Substitutions in a nanobody designed against RGS8

Target, the regulator of G-protein signaling RGS8 from Acrasis kona, possibly one domain of it: MPSVLSLILGKKTKNSSSKKPRTTSLDHKAISDLDPPSFIFSKAPISSRLSQEMTPSRFETSDEPMFVNILSNNDLHEMMKDFARSECSAENIRIWDCIQLYRSSRDYEERMQIAHYIYNTFLSIDAPRPVNIKEIHKEKAWEQIETRRMVGNLFDNIEEAVRECLEDICTRFLRTKEYLEYIELAKQRKEEQLKRESLDSDVKSV

Starting binder, a 112-residue nanobody: EVQLVESGGGLVQAGGSLRLSCVASGITSNMPNMAWYRQPPGNERDWVATIYLNLLAYADSVKGRFTVSRDNAKNTLYLQMNSLEPEDTATYYCWDKDIGIWGQGTLVTVSS

Co-folded model of the target and the binder:
Amino acid sequence: MPSVLSLILGKKTKNSSSKKPRTTSLDHKAISDLDPPSFIFSKAPISSRLSQEMTPSRFETSDEPMFVNILSNNDLHEMMKDFARSECSAENIRIWDCIQLYRSSRDYEERMQIAHYIYNTFLSIDAPRPVNIKEIHKEKAWEQIETRRMVGNLFDNIEEAVRECLEDICTRFLRTKEYLEYIELAKQRKEEQLKRESLDSDVKSV
Amino acid sequence: EVQLVESGGGLVQAGGSLRLSCVASGITSNMPNMAWYRQPPGNERDWVATIYLNLLAYADSVKGRFTVSRDNAKNTLYLQMNSLEPEDTATYYCWDKDIGIWGQGTLVTVSS
Repeated sequence: MPSVLSLILGKKTKNSSSKKPRTTSLDHKAISDLDPPSFIFSKAPISSRLSQEMTPSRFETSDEPMFVNILSNNDLHEMMKDFARSECSAENIRIWDCIQLYRSSRDYEERMQIAHYIYNTFLSIDAPRPVNIKEIHKEKAWEQIETRRMVGNLFDNIEEAVRECLEDICTRFLRTKEYLEYIELAKQRKEEQLKRESLDSDVKSV
Repeated sequence: EVQLVESGGGLVQAGGSLRLSCVASGITSNMPNMAWYRQPPGNERDWVATIYLNLLAYADSVKGRFTVSRDNAKNTLYLQMNSLEPEDTATYYCWDKDIGIWGQGTLVTVSS
């Protein structure tokens, strides 16, 4: 039975078109190189989205930590991740993203692969991107994974343990020049839009 | 109203390649949580791949052959399929996991 699998979440395949089974040790470099394909980085504010039913219901605005609002904006998400990398703490955002992906999964195979990726990348003794989580939470997660119980709340205790760190990172991120410039540009775009709407109104009234 | 429309399916010989597109209309420029599924003839829909923000996940049957990507400026999700095999024959659907809508599907037929 293969006991060591190479998890390929977003990993580029080898140049060969043939598929090979992976039966040996973990590929440490493969996990550290899981930078996803380049996305076109949008400068548009998230308010340019359609107001469809896309709002996550589990994060209520009145009690939501600020980092949830930041990570829900695609531009700010990438900026906060880059900031966290500069402090050698990006693993906390990475595991949080993976946990959200797990929660959104409806397929057992999808959940199984994501759960194994989370454990092997962040939680195991040999994890290449370890997070500072109490061993009891890591052990409970492994028990559910090992017994193939891919329940939706598998990582809830781990997510809760990561939240305080994410709030701390977010507090420092909000003070960065990069964030403040982003907010100032967003204000300028809004003011320009309102000015253009006022001019259009004046033209129509003539 | 949000709609997803797949295209790029067709007939291809084994070992060939296809690129599927899923174009979203009536949606924002941000589709952070999308998946590809496929339904072989006479079978249930099987998960193929997921993209969440910058995270990617693939079913074991397609790892190393298929690549999912997204172009937010075009509101388009892609599935690049290489080294196609007859067992890849299916109707391929895109799925917006946040909104809960399916596309209508595009047929891929891989002949030996």

The site is mostly helical. Target Cys98 and Leu101 offer nonpolar surface among polar and charged residues such as Asn74, Asp97, Glu110 and Gln113. Numbering is sequential along each chain, not by an antibody scheme. Substituted residues belong to the binder, and their contact partners to the target. All structures and outcomes come from computation, not assays. Each variant is compared with the parent, the best design so far.

1. Do aspartate in place of Asn30 and histidine in place of Tyr52 disrupt association with the target? Prediction: yes, association is disrupted. In the parent, Asn30 in CDR1 hydrogen-bonds to target Asn74, and Tyr52 in CDR2 lies against Asp97, Gln100 and Leu101. The variant cannot be placed reliably, and neither substitution can be singled out.

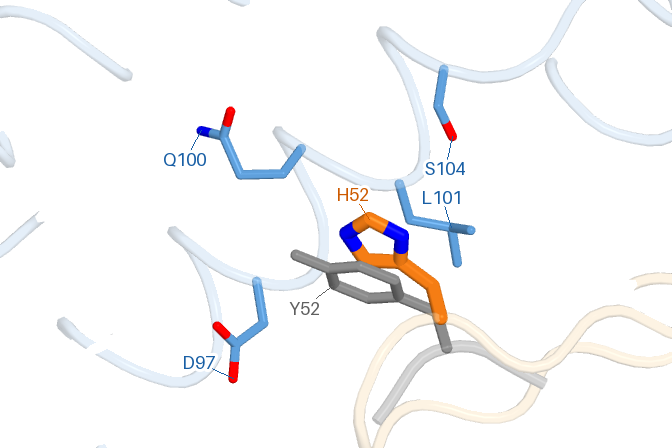
Histidine in place of Tyr52 near target Asp97, Gln100 and Leu101, with the old side chain gray, the new one orange and target residues blue. In every panel, a dashed line is a polar contact in that particular model; the text follows the consensus of the predictions, so the two can differ.

2. Does arginine in place of Lys97 improve or worsen binding? Prediction: it worsens it. This CDR3 lysine touches target Ser104 and forms a salt bridge with Glu110. Arginine keeps the charge, but its modelled position is too uncertain to explain the loss.

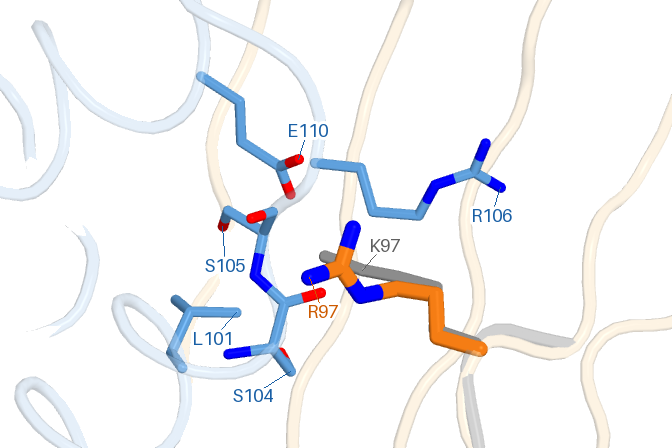
Arginine in place of Lys97, laid onto the parent's pose, near target Ser104 and Glu110.

3. What are aspartate in place of Asn54 and arginine in place of Lys97 likely to do to binding? Prediction: enhance it. In a shifted pose, Arg97 keeps lysine's contacts and binder Thr50 reaches target Leu101. Position 54 in CDR2 goes from grazing Glu78 to grazing Lys81 and Arg94. Since arginine alone fares worse, aspartate appears to make the difference, perhaps by complementing those positive charges. This variant becomes the parent.

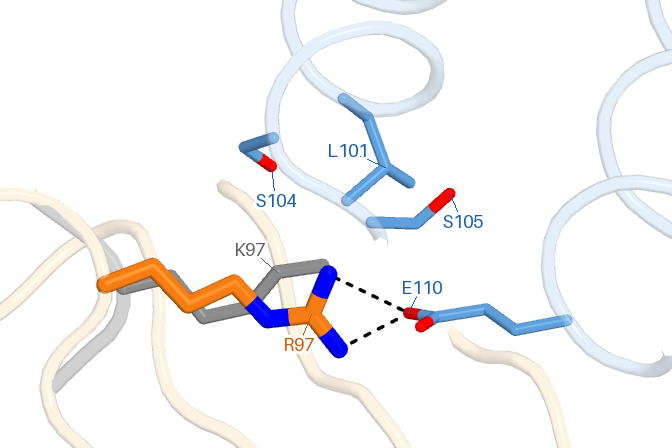
Arginine in place of Lys97 near target Ser104 and Glu110, with the old binder laid onto the new pose.

4. Does tyrosine in place of Ser29 disrupt association? Prediction: no, association is essentially unaffected. The CDR1 serine only brushes target Asn74, and tyrosine, in a different pose, only brushes Ser47. Neither seems to contribute much, and the parent stays.

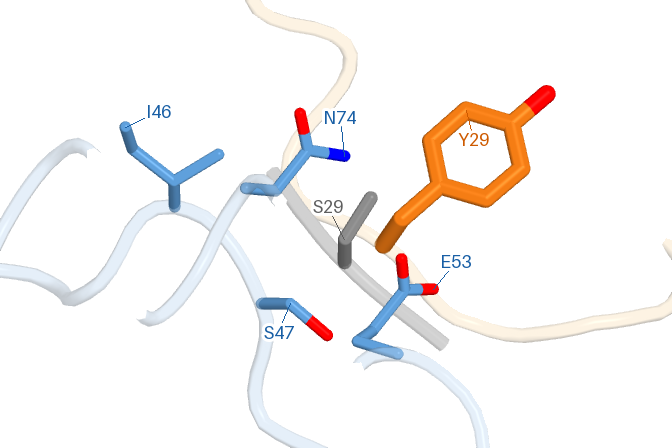
Tyrosine in place of Ser29 near target Ser47 and Asn74, with the old binder laid onto the new pose.

5. Is binding better or worse with asparagine in place of Leu55? Prediction: much worse. The CDR2 leucine rests on target Leu5 and Cys98, whereas the variant finds no dependable pose. A short, polar amide is probably a poor cover for this nonpolar surface.

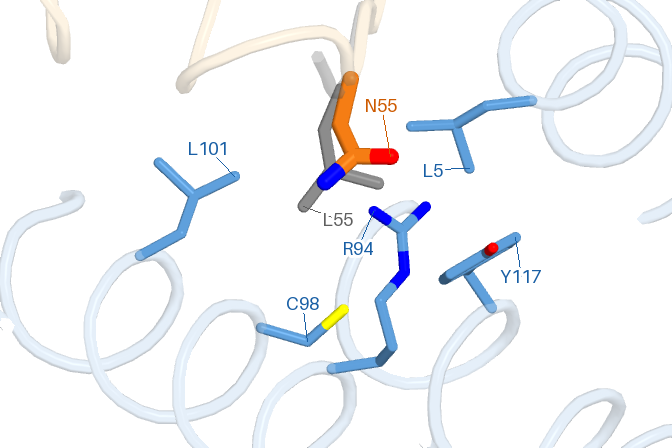
Asparagine in place of Leu55, laid onto the parent's pose, near target Leu5, Cys98 and Leu101.

6. What is the likely effect of tyrosine in place of Ser29 with histidine in place of Tyr52? Prediction: little or none. The pose differs, and Tyr29 has no lasting contact. His52 gives up target Gln100 but keeps Asp97 and Leu101, adding a hydrogen bond to the Asp97 backbone. That trade may roughly balance, and the parent stays.

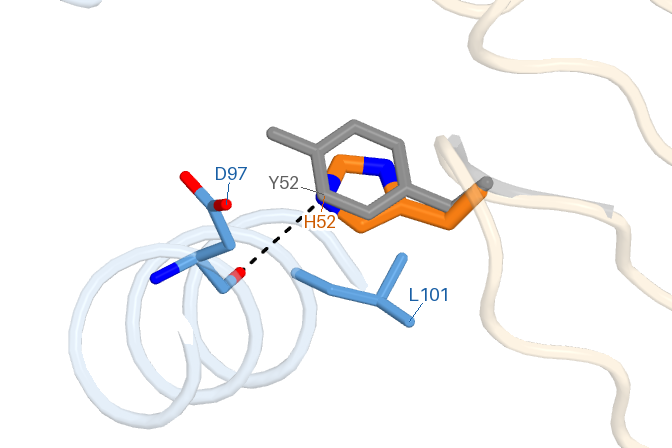
Histidine in place of Tyr52 near target Asp97 and Leu101, with the old binder laid onto the new pose.

7. Do leucine in place of Thr50 and asparagine in place of Tyr58 disrupt association? Prediction: yes, it is weakened. In a different pose, Leu50 touches target Glu110 and Ile114 but cannot supply threonine's hydrogen bond to Glu110. Asn58 loses tyrosine's contact with Ser6 and its backbone hydrogen bond to Gln113. Either CDR2 change could be responsible.

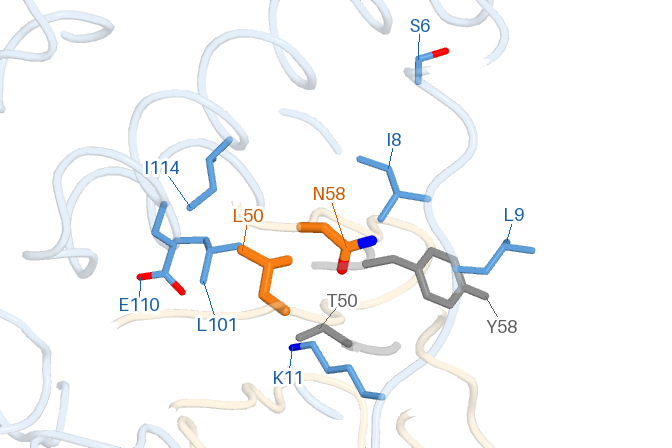
Leucine in place of Thr50 and asparagine in place of Tyr58, with target Ser6, Glu110 and Ile114.

8. Does threonine in place of Asp98 improve or worsen binding? Prediction: it improves it. This CDR3 position merely skims the target, at Phe41 and Ser42 before and Asn74 after, so the benefit is probably indirect. As the pose shifts, binder Tyr52 gains a hydrogen bond to target Asp97 and contact with Cys98, and binder Leu55 reaches Ile114, although binder Asn33, Trp47 and Thr50 lose some contacts. This variant becomes the parent.

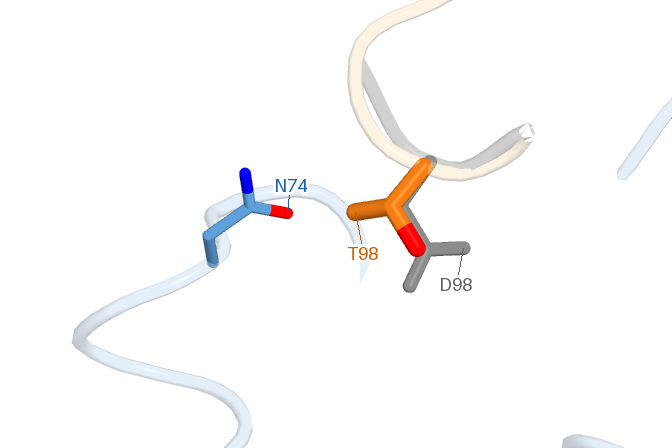
Threonine in place of Asp98 near target Asn74, with the old binder laid onto the new pose.

9. What are alanine in place of Tyr52, histidine in place of Leu53 and valine in place of Ala57 likely to do to binding? Prediction: enhance it. In a new pose, Ala52 keeps only target Leu101, giving up Asp97 and Cys98. His53 settles against His77 and Asp97, whereas leucine only grazed Lys81 and Arg94. Val57 extends alanine's contact with Gln113 to Ile114 and Tyr117. This broader CDR2 packing may outweigh the lost tyrosine, though no substitution is isolated. All three pass into the new parent.

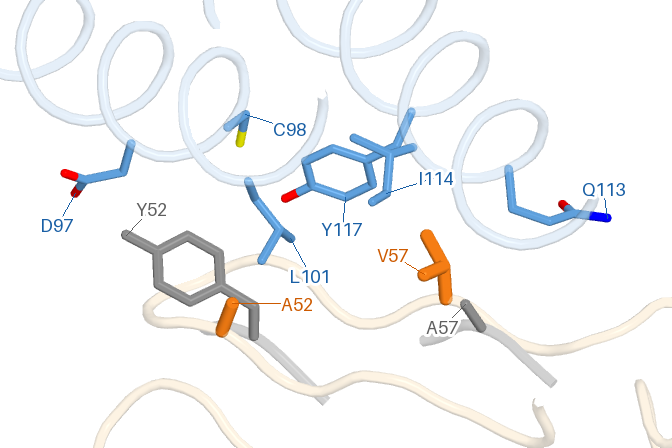
Alanine in place of Tyr52 and valine in place of Ala57, with target Leu101, Gln113, Ile114 and Tyr117.

10. Do serine in place of Thr50 and glutamate in place of Leu55 disrupt association? Prediction: no, it is about the same. Serine keeps the hydrogen bond to target Glu110 and touches Leu101. Glu55 leaves Leu101 and Ile114 but still lies along Cys98 and Tyr117, hydrogen-bonding to Tyr117 and pairing with Arg94. Binder Asp54 loses its bonds to those two residues, and binder Trp47 its bond to Glu110. Gains seem to offset losses, and the parent stays.

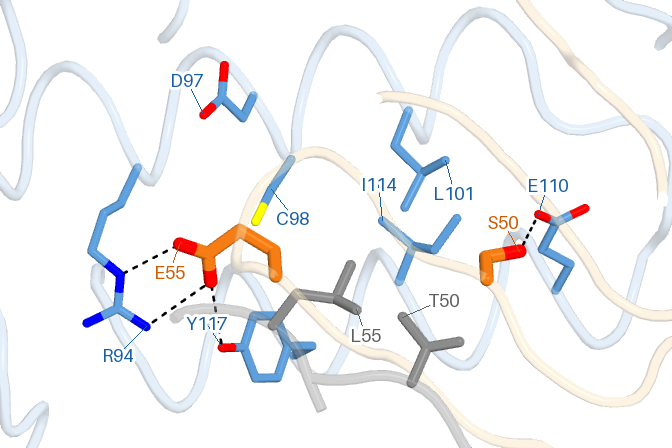
Glutamate in place of Leu55 and serine in place of Thr50, with target Arg94, Glu110 and Tyr117.

11. Is binding better or worse with valine in place of Ala52, threonine in place of Val57 and threonine in place of Tyr58? Prediction: worse. In a different pose, Val52 adds target Asp97 and Cys98, while position 58 stays marginal. Thr57 hydrogen-bonds to Glu110 but leaves Ile114 and Tyr117. That lost nonpolar packing is a plausible cause, though it is not tested alone.

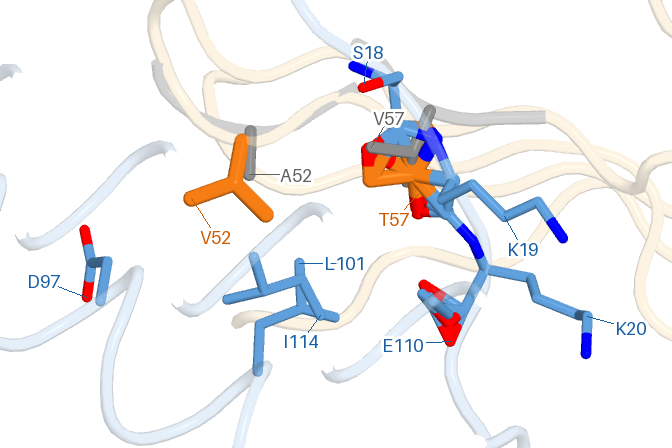
Threonine in place of Val57 and valine in place of Ala52 near target Leu101, Glu110 and Ile114, with the old binder laid onto the new pose.

12. What is the likely effect on binding of proline in place of Ser29, threonine in place of Val57 and glutamine in place of Tyr58? Prediction: a large loss. Proline forfeits the hydrogen bond that Ser29 now makes to target Asn74. Thr57 again leaves Ile114 and Tyr117, Gln58 hardly reaches Gln113, and binder Trp47 loses its bond to Glu110. The repeated loss makes Thr57 a suspect, but the others may contribute.

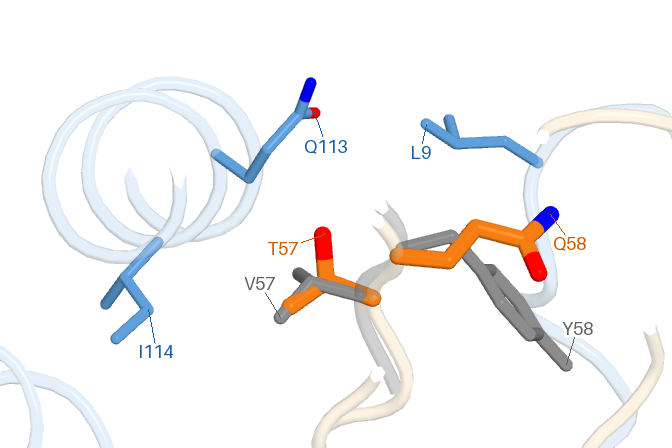
Threonine in place of Val57 and glutamine in place of Tyr58 near target Gln113 and Ile114, with the old binder laid onto the new pose.

13. Does glutamate in place of Asp54 disrupt association? Prediction: no, it is essentially unaffected. Both acids form a salt bridge with target Arg94 and a backbone hydrogen bond to Tyr117. The longer glutamate also reaches Lys81, without evident benefit. Either acid seems to serve, and the parent stays.

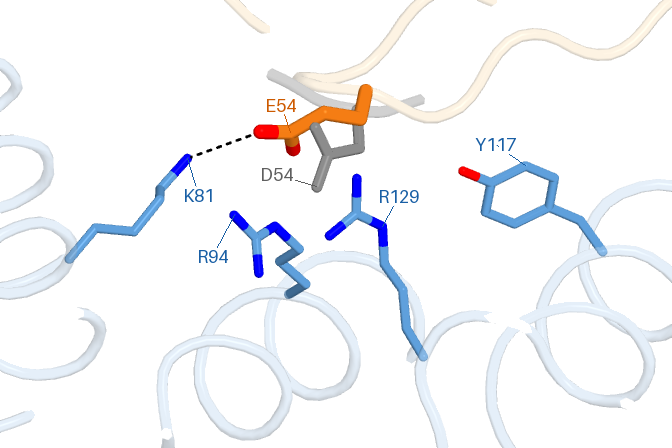
Glutamate in place of Asp54, with target Lys81, Arg94 and Tyr117.

14. Does arginine in place of Asn30 improve or worsen binding? Prediction: neither; it looks neutral. A backbone hydrogen bond to target Asn74 gives way to a salt bridge with Asp75 and contact with Glu78. The exchange appears even, and the parent stays.

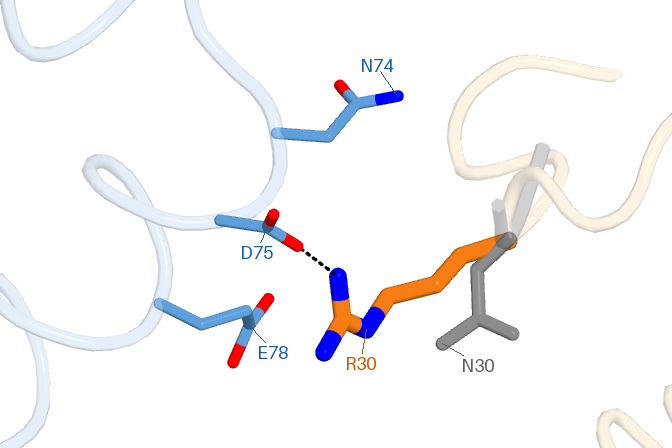
Arginine in place of Asn30 near target Asn74, Asp75 and Glu78, with the old binder laid onto the new pose.

15. What are tyrosine in place of Pro32, proline in place of Ala52 and arginine in place of Tyr58 likely to do to binding? Prediction: diminish it greatly. Tyr32 in CDR1 keeps target Asn74 and adds a hydrogen bond to Glu78, Pro52 keeps Leu101, and Arg58 remains peripheral. The cost may lie nearby: binder Asp54 loses its backbone bond to Tyr117, and binder Leu55 slips off Leu101 and Ile114. Proline could be distorting CDR2, but its effect is not isolated.

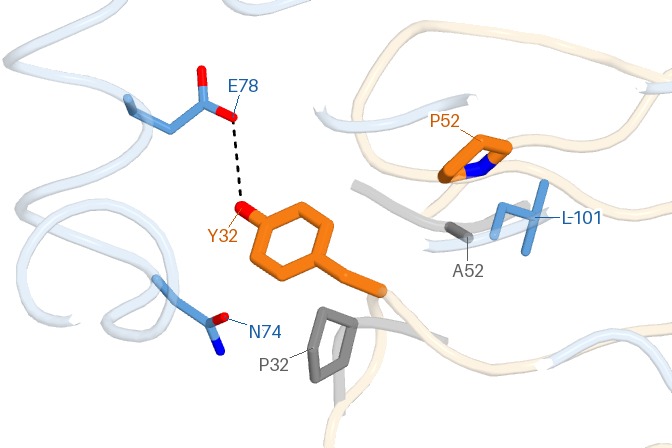
Tyrosine in place of Pro32 and proline in place of Ala52 near target Asn74, Glu78 and Leu101, with the old binder laid onto the new pose.

16. Do tyrosine in place of Asn30 and glycine in place of Arg97 disrupt association? Prediction: no, it hardly changes. In a different pose, Tyr30 keeps the backbone bond to target Asn74 and adds contact with Glu78. Glycine gives up arginine's contact with Leu101 and its salt bridge with Glu110, so these are either dispensable or compensated. The parent stays.

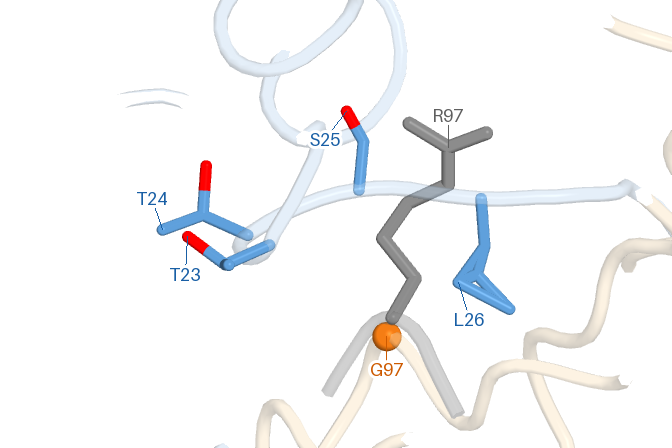
Glycine in place of Arg97 near target Thr23 to Leu26, with the old binder laid onto the new pose.

17. Is binding better or worse with methionine in place of Leu55, isoleucine in place of Leu56 and phenylalanine in place of Tyr58? Prediction: neither. Methionine, also nonpolar, covers the same target residues as leucine: Cys98, Leu101, Ile114 and Tyr117. Positions 56 and 58 stay at the fringe. Binder Asp54 loses its backbone bond to Tyr117 at little apparent cost, and the parent stays.

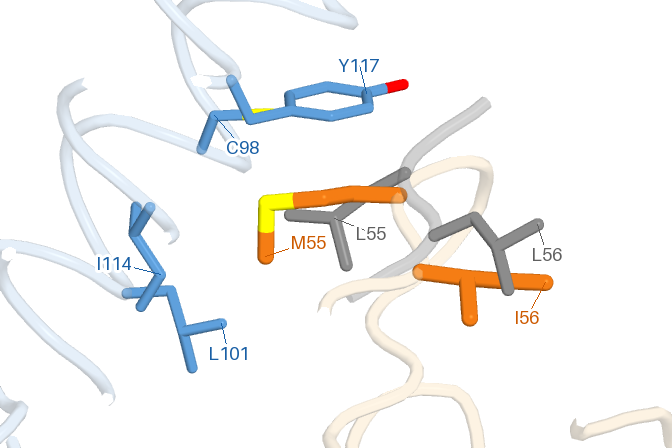
Methionine in place of Leu55 and isoleucine in place of Leu56, with target Cys98, Leu101, Ile114 and Tyr117.

18. What is the likely effect of tyrosine in place of Ser29 with arginine in place of Pro32? Prediction: little or none. Tyr29 loses the hydrogen bond to target Asn74, but Arg32, where proline only rested on Asn74, supplies one and pairs with Glu78. Binder Arg97 also gains a hydrogen bond to Ser104. These changes may cancel, and the parent stays.

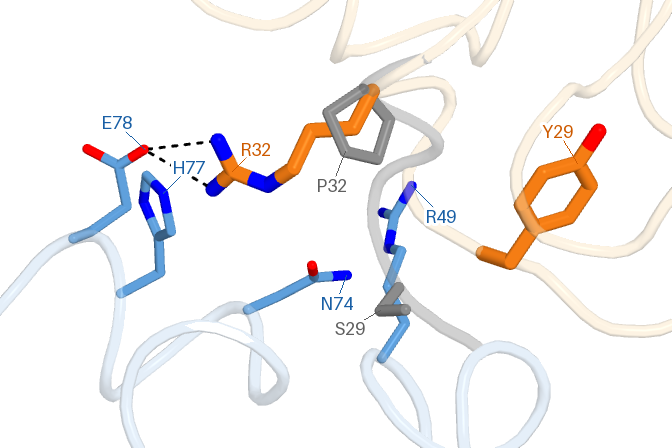
Arginine in place of Pro32 and tyrosine in place of Ser29 near target Asn74 and Glu78, with the old binder laid onto the new pose.

The best design is variant 9, carrying Ala52, His53, Asp54, Val57, Arg97 and Thr98. Its interface is modelled with confidence, and its predicted binding is far better than the starting binder's.

Final binder: EVQLVESGGGLVQAGGSLRLSCVASGITSNMPNMAWYRQPPGNERDWVATIAHDLLVYADSVKGRFTVSRDNAKNTLYLQMNSLEPEDTATYYCWDRTIGIWGQGTLVTVSS

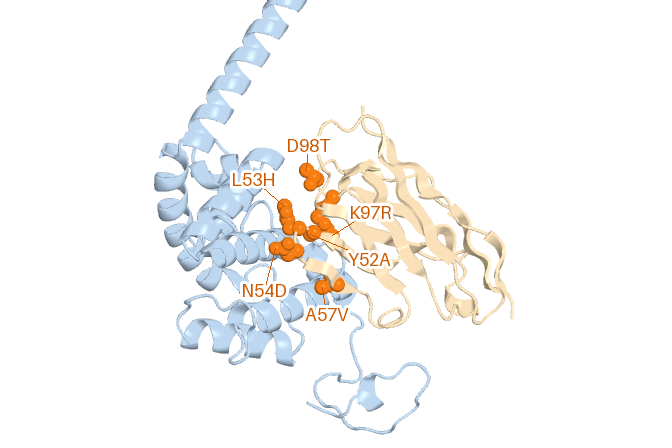
The final complex, with the target pale blue, the binder pale orange and side chains that differ from the start as orange spheres.

The predictions favor a binder whose CDR2 covers target Cys98, Leu101, Ile114 and Tyr117. Binder position 55 suits leucine or methionine; glutamate, paired with target Arg94, is tolerated alongside Ser50. Valine at 57 extends the nonpolar cover, in a combination with alanine at 52 and histidine at 53. Around this core, the favored choices are an acid at 54 facing target Arg94, a small hydroxyl side chain at 50 for target Glu110, and threonine over aspartate at 98.

Binder Trp47, Asp60 and Lys63 add framework contacts around target Glu109, Glu110 and Gln113, but are never varied. CDR1 accepts several side chains near target Asn74, and extra salt bridges there bring no predicted gain. The clearest thing to avoid is asparagine at 55. Leucine at 50, threonine at 57 and proline at 29 or 52 also warrant caution, though each appears only alongside other substitutions.